Mutating a minibinder against a Mesorhizobium DNA ligase

The target is an ATP-dependent DNA ligase from an unclassified Mesorhizobium, or possibly one domain of it. The binding site spans strands, loops and part of a helix, mixing basic side chains with hydrophobic ones.

Target sequence: MDIIGVLREAGKPPMVLMADKGRYMGGAFVTFKADKRQALWDRVQGKVGAPPPKGMAKQKAEWLKPGLVGRVKFLKGEETLRHASLKDFREK

Starting 91-residue binder: MTKEERFSRVVSLIKAGGDEDIREAIELLWPFMEKNGDDFAEIFIEEAVEFLRSVGEEEKAERVKRLGKEALKDEDFFLIEIMELLIRVLQ

Folding the sequences together gives this model.
Amino acid sequence: MDIIGVLREAGKPPMVLMADKGRYMGGAFVTFKADKRQALWDRVQGKVGAPPPKGMAKQKAEWLKPGLVGRVKFLKGEETLRHASLKDFREK
Amino acid sequence: MTKEERFSRVVSLIKAGGDEDIREAIELLWPFMEKNGDDFAEIFIEEAVEFLRSVGEEEKAERVKRLGKEALKDEDFFLIEIMELLIRVLQ
């Protein structure tokens, strides 16, 4: 699943915005340990600067250039992004 | 918010189990996780056991203790895995 944006607000869990084959799927919390979170931010830094996807201009986010993908985990086995959390990430 | 108020709220939200309740529980745990760093999971399990005992939930406290002890062997056991454990015990 593609990571297309990041939403970070002080005092709240960070989120990544996820898409599958161009379709926006929702946000996933970034809840892993601090060194892995920093590794994610380092890769995000190099991809910031994409325009908002069509229909998402009002969504506050840092939009990312293509190439970052992630694996998500769903609480209770649901396949929607409700209760989703980012488990892993890599560059394509 | 006191430690006990936070645990009581998190337990209530897990038991309610709606989409917004689970999201709010994660948000309540986030500052606690930031405060404790990589030790968060071990500290949380200890304090959750103490909290559950303090409110008379001895059986649930023992389940958290046993499941937590095994889960802490996994170095990737962290915030979302704690949420899974709590859902399993409290729902």

All structures and binding effects here are computed, not measured. Each mutant is made from the parent, the best binder so far, which is replaced only when a mutant improves on it.

Binder Asp19 forms a salt bridge with target Arg82. What does D19Q do to the interaction? Nothing notable is predicted. Gln19 rests against target His83 and makes a backbone hydrogen bond with it, perhaps offsetting the lost bridge.

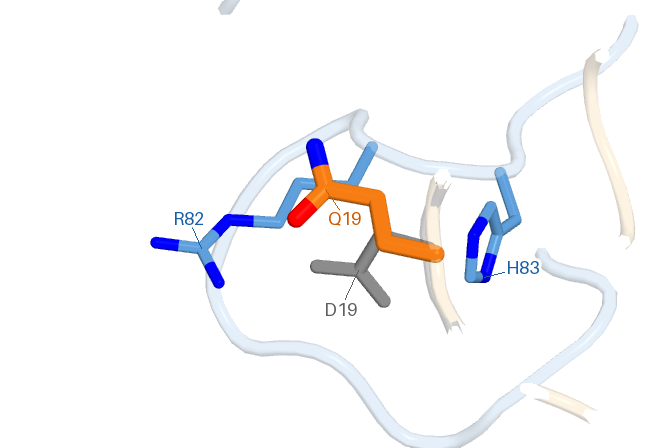
D19Q beside target Arg82 and His83, with the old side chain gray, the new one orange and target residues blue. Each close-up shows one of several predicted models, with close polar atoms joined by dashes; the text goes by what most predictions agree on, which may be fewer bonds.

Binder Phe78, in a loop, lies against target Phe32 and Lys33. Does F78T leave binding intact? Yes, predicted binding is essentially untouched. Threonine only grazes target Thr31 and Phe32, suggesting that the ring is dispensable.

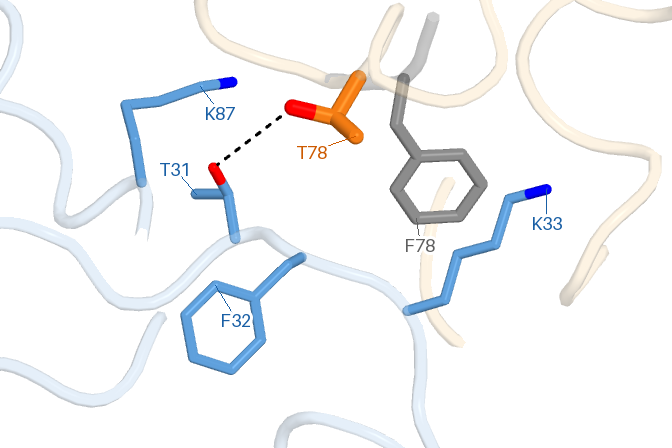
F78T beside target Thr31, Phe32, Lys33 and Lys87.

Binder Asp19 and Glu84 pair with target Arg82 and Lys73, while binder Ile22 touches target His83. Is D19E+I22S+E84R a tighter or looser binder than the parent? Far looser, by prediction. No reliable bound structure emerges, so repulsion between the new arginine and target Lys73 is only a possible cause.

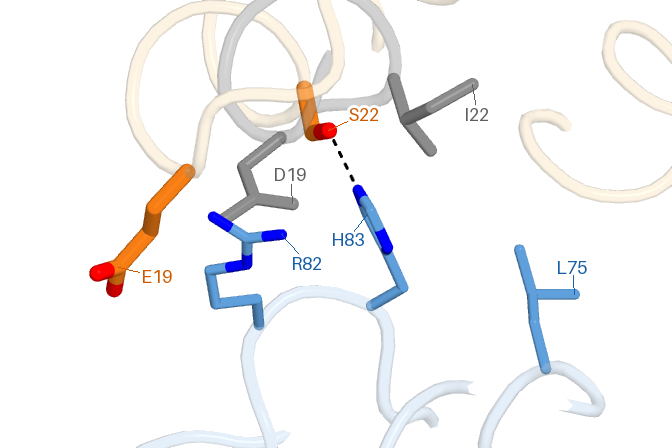
D19E and I22S beside target Leu75, Arg82 and His83.

Does D19E alone, lengthening the partner of target Arg82, weaken the binder? No, predicted binding is equivalent. Glu19 keeps the salt bridge and also touches target His83. The preceding loss therefore probably involves I22S, E84R or both.

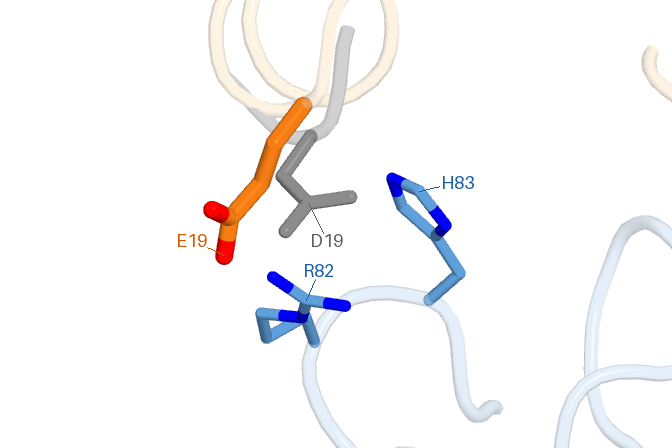
D19E beside target Arg82 and His83.

Binder Met33, in helix 2, leans on target Arg37. What does M33Q do to the interaction? It is predicted to tighten it, and this mutant becomes the parent. Gln33 hydrogen-bonds to the backbone of target Thr31, and binder Trp30 gains a bond to that of target Lys12. An amide probably suits this exposed backbone better than methionine does.

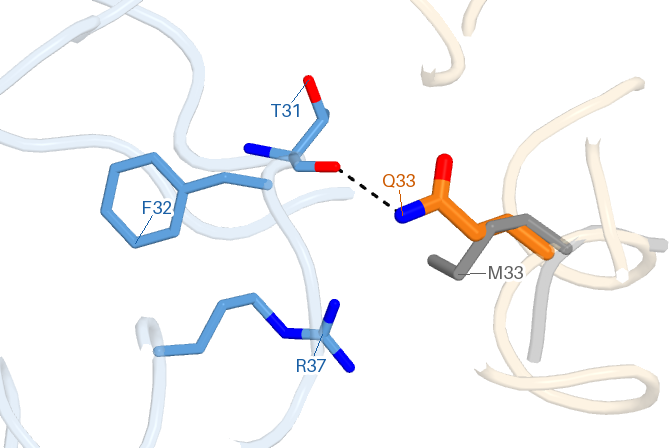
M33Q beside target Thr31, Phe32 and Arg37.

Binder Asp19 meets target Arg82 and His83, binder Phe78 meets target Phe32 and Lys33, and binder Ala48 has no lasting contact. Does D19S+A48L+F78E leave binding intact? No, it impairs predicted binding. Glu78 gains a salt bridge to target Lys87, but Ser19 scarcely reaches its neighbors, Leu48 stays off the interface, and binder Trp30 loses its hydrogen bond. No single mutation can be blamed.

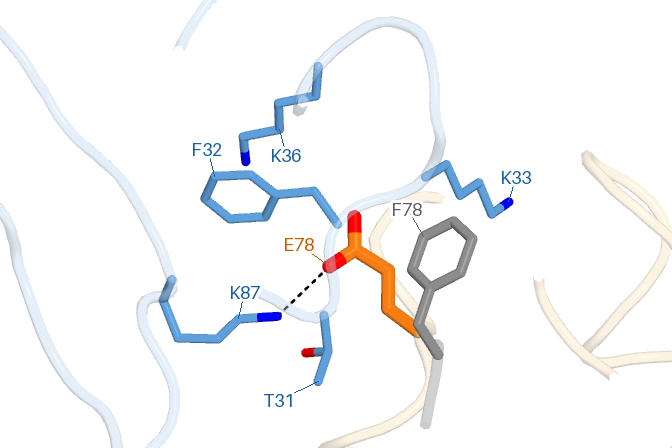
F78E beside target Phe32, Lys33 and Lys87.

Binder Ile22 and Ile26 touch target His83 and Phe29, respectively. Is I22Y+I26E tighter or looser than the parent? Much looser, the prediction says. The binder cannot be placed with confidence, so no contacts explain the loss.

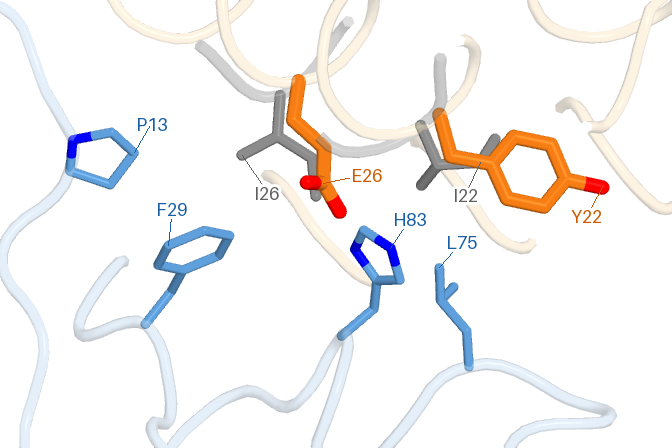
I22Y and I26E beside target Pro13, Phe29, Leu75 and His83.

Binder Trp30 nestles among target Lys12, Pro13, Pro14, Thr31 and Arg37. Binder Arg23 skims target Phe29 and His83, and binder Glu84 pairs with target Lys73. Does R23S+W30I+E84M make a weaker binder? Yes, a far weaker one is predicted, with no dependable placement. Losing the broad tryptophan ring or the salt bridge could be responsible.

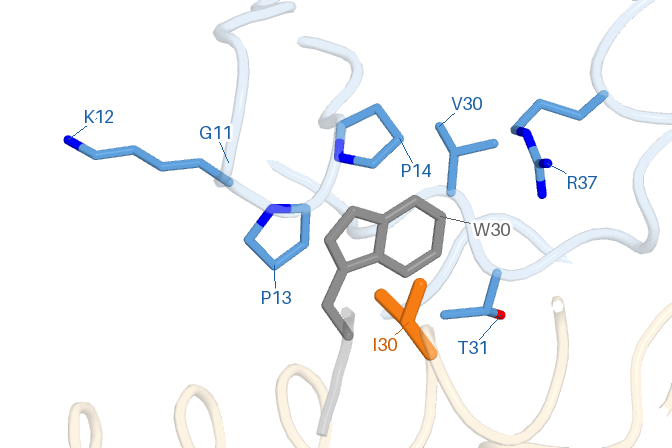
W30I beside target Lys12, Pro13, Pro14, Thr31 and Arg37.

Binder Ile22 and Glu27 touch target His83 and Lys12, while binder Met83 brushes target Leu75. What does I22N+E27W+M83R do to the interaction? It greatly loosens the modelled interaction. The bound arrangement is uncertain, though replacing two hydrophobic side chains with polar ones may contribute.

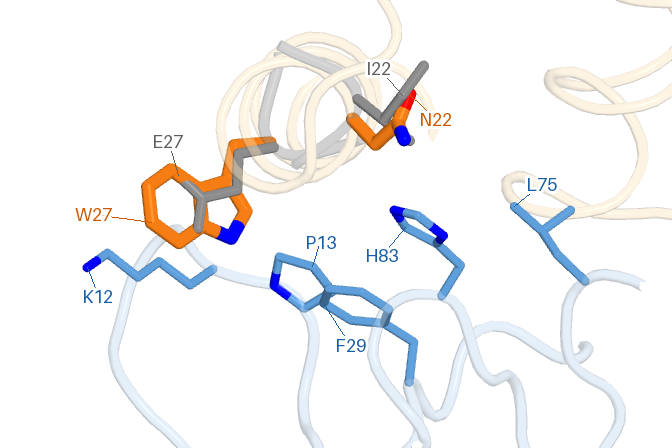
I22N and E27W beside target Lys12, Pro13, Phe29, Leu75 and His83.

Binder Arg23 hardly reaches target Phe29 and His83, and binder Glu27 touches only target Lys12. Does R23T+E27Y leave binding intact? Yes, and predicted binding improves, so both mutations carry forward. Thr23 hydrogen-bonds to target His83, while Tyr27 spreads over target Lys12, Pro13 and Phe29. The new bond and the ring's cover of nonpolar surface may both help.

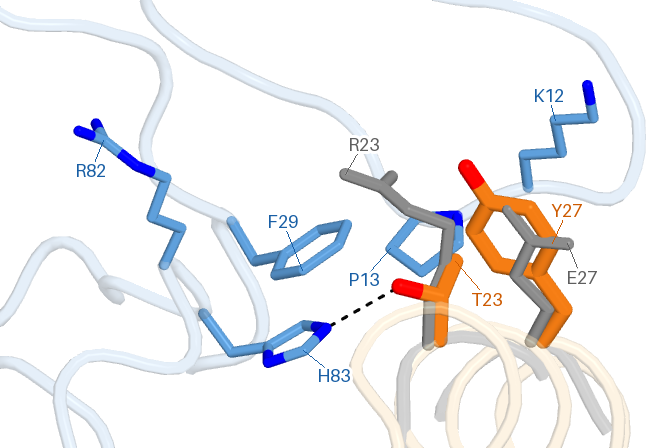
R23T and E27Y beside target Lys12, Pro13, Phe29, Arg82 and His83.

Binder Ile26 contacts target Phe29 and His83, binder Pro31 grazes target Gly11, and binder Phe78 rests on target Phe32 and Lys33. Is I26E+P31S+F78E tighter or looser than the parent? Tighter, as computed, and it becomes the new parent. Glu26 stays against target Phe29 and hydrogen-bonds to target His83, Glu78 pairs with target Lys87, and Ser31 makes no steady contact. Both glutamates appeared earlier in poorer mutants, so their effects may depend on the surrounding sequence.

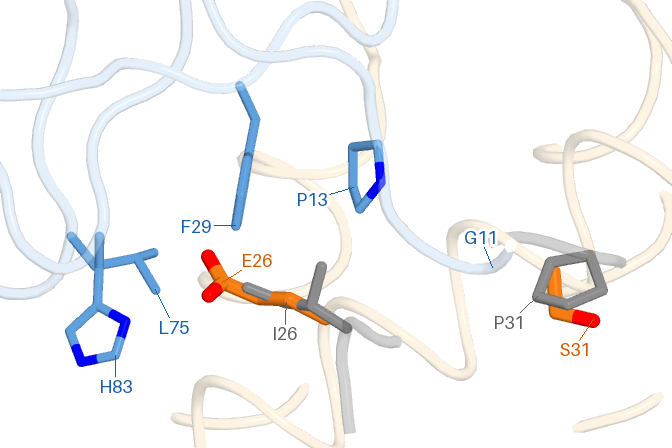
I26E and P31S beside target Gly11, Pro13, Phe29, Leu75 and His83.

Binder Asp19 contacts target Arg82 and His83, binder Trp30 covers the patch around target Pro13, and binder Asp38 touches target Lys33 and bonds to the backbone of target Ala34. Does D19T+W30V+D38I weaken the binder? Yes, severely, according to the prediction. No trustworthy complex results. Shrinking Trp30 is again a suspect, but it is not tested alone.

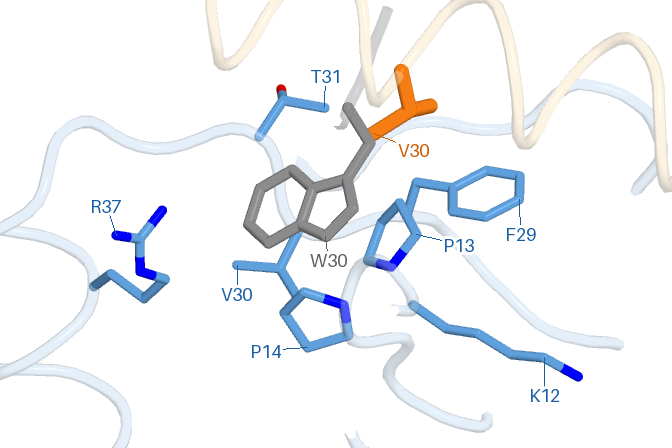
W30V beside target Lys12, Pro13, Pro14, Thr31 and Arg37.

Binder Asp19 hydrogen-bonds to target His83, and binder Tyr27 covers target Lys12, Pro13 and Phe29. What does D19E+Y27E do to the interaction? It is predicted to loosen it sharply. Glu19 makes only glancing contacts, and Glu27 retains just target Lys12. Since D19E was harmless in an earlier parent, the lost ring is the likelier cause.

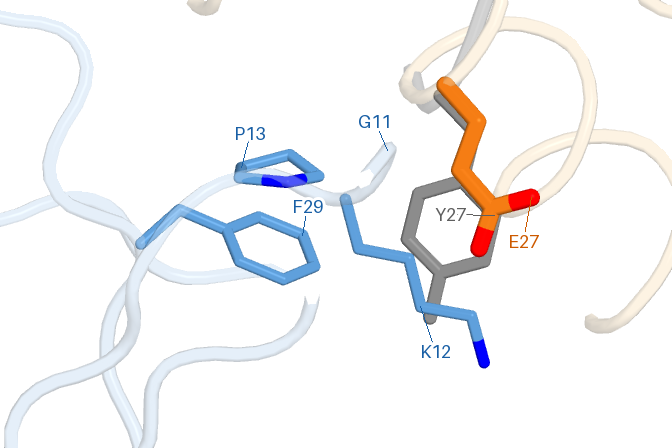
Y27E beside target Gly11, Lys12, Pro13 and Phe29.

Binder Ile22 touches target His83, binder Asp76 brushes target Lys87 from a loop, and binder Ala71 sits off the interface in helix 4. Does I22Y+A71G+D76S leave binding intact? Yes, it improves predicted binding, and all three mutations are kept. Tyr22 reaches target Leu75 as well as His83, Ser76 makes a backbone hydrogen bond with target Lys87, and Gly71 has no lasting contact. Either new contact may help, and the earlier loss with I22Y+I26E seems to reflect its context.

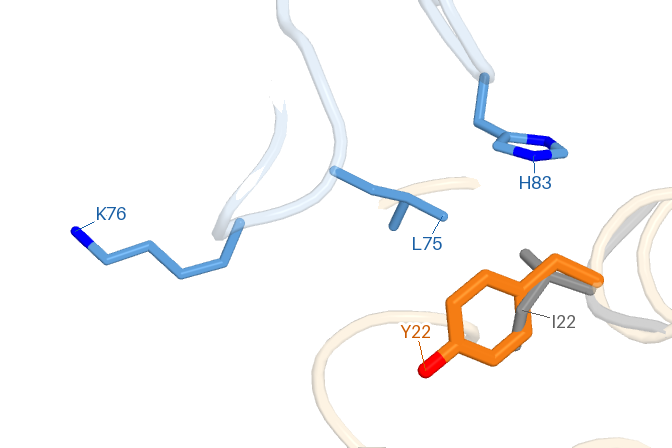
I22Y beside target Leu75, Lys76 and His83.

Binder Asp19 hydrogen-bonds to target His83. Binder Glu78 and Glu81 both pair with target Lys87, and Glu81 also with target Lys73. Is D19L+E78H+E81N tighter or looser than the parent? Far looser in the computation, which finds no convincing bound arrangement. Removing three acids that face a basic surface is a plausible reason.

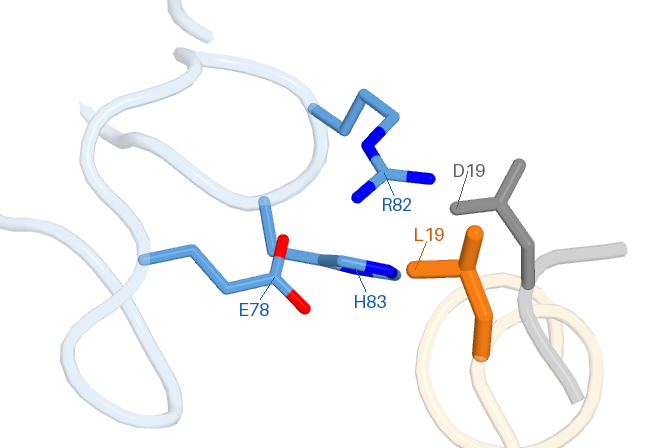
D19L beside the target's Glu78, Arg82 and His83.

Binder Asp38, in a loop, touches target Lys33 and hydrogen-bonds to the backbone of target Ala34. Does D38E make a weaker binder? Yes, it is predicted to be weaker. Glu38 keeps the lysine contact but loses the hydrogen bond. With charge unchanged, the extra length probably misplaces the carboxylate.

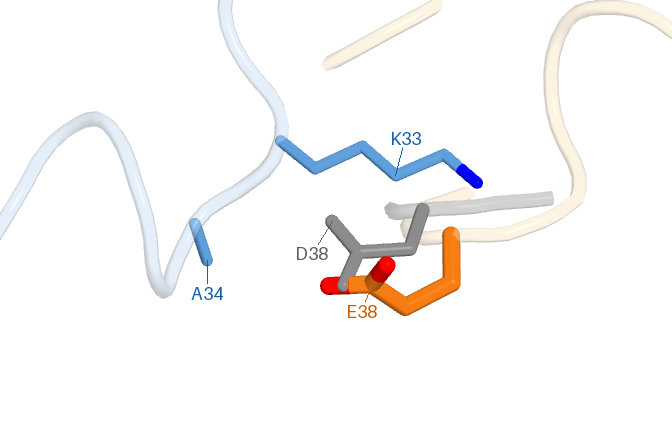
D38E beside target Lys33 and Ala34.

Binder Asp19 holds target His83 through backbone and side-chain hydrogen bonds. What does D19S do to the interaction? Nothing notable; the predicted interaction holds, and the parent stays. Serine makes the same kinds of bonds, suggesting that this parent needs no charge here.

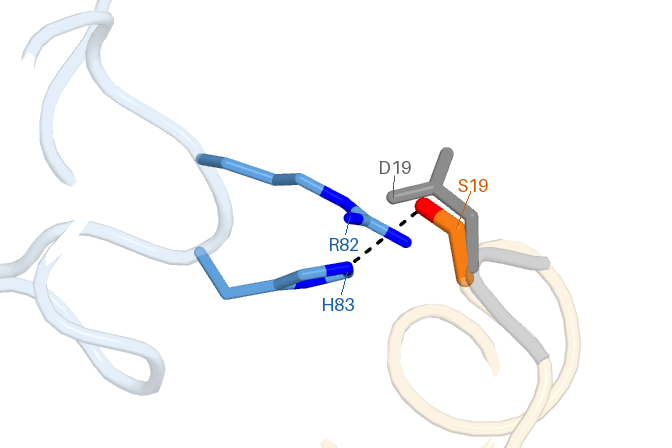
D19S beside target Arg82 and His83.

The best design overall carries I22Y+R23T+I26E+E27Y+P31S+M33Q+A71G+D76S+F78E. It is predicted to bind far better than the starting design, and its interface is modelled with confidence.

Final sequence: MTKEERFSRVVSLIKAGGDEDYTEAEYLLWSFQEKNGDDFAEIFIEEAVEFLRSVGEEEKAERVKRLGKEGLKDESFELIEIMELLIRVLQ

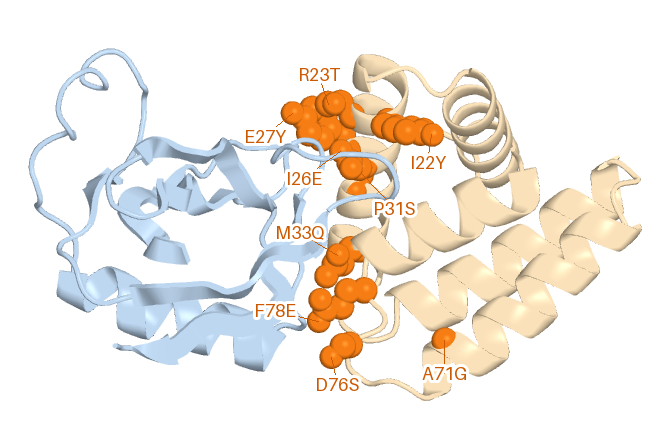
The final complex, with the target pale blue, the binder pale orange and side chains that differ from the start as orange spheres.

Along binder helix 2, the predictions favor aromatic rings: Tyr27 and Trp30 over the patch around target Pro13, and Tyr22 against target Leu75 and His83. They also favor hydrogen-bonding partners, with binder Gln33 and the short Asp38 reaching the target backbone from Thr31 to Ala34, and binder Glu26 reaching target His83. Binder position 19 is permissive, accepting glutamine, glutamate or serine in the parents where each is tried alone.

In and just before binder helix 5, the favored design sets Glu78, Glu81 and Glu84 opposite target Lys73 and Lys87, with binder Ser76 also bonding to the latter. Binder Leu79 lies on target Thr31, and binder Ile80, Met83 and Ile87 gather around target Leu75. The predictions argue against lengthening Asp38 and, less certainly because those mutations come in groups, against removing the rings at binder positions 27 and 30, putting small polar residues at 22, or stripping the acids that face the target's lysines.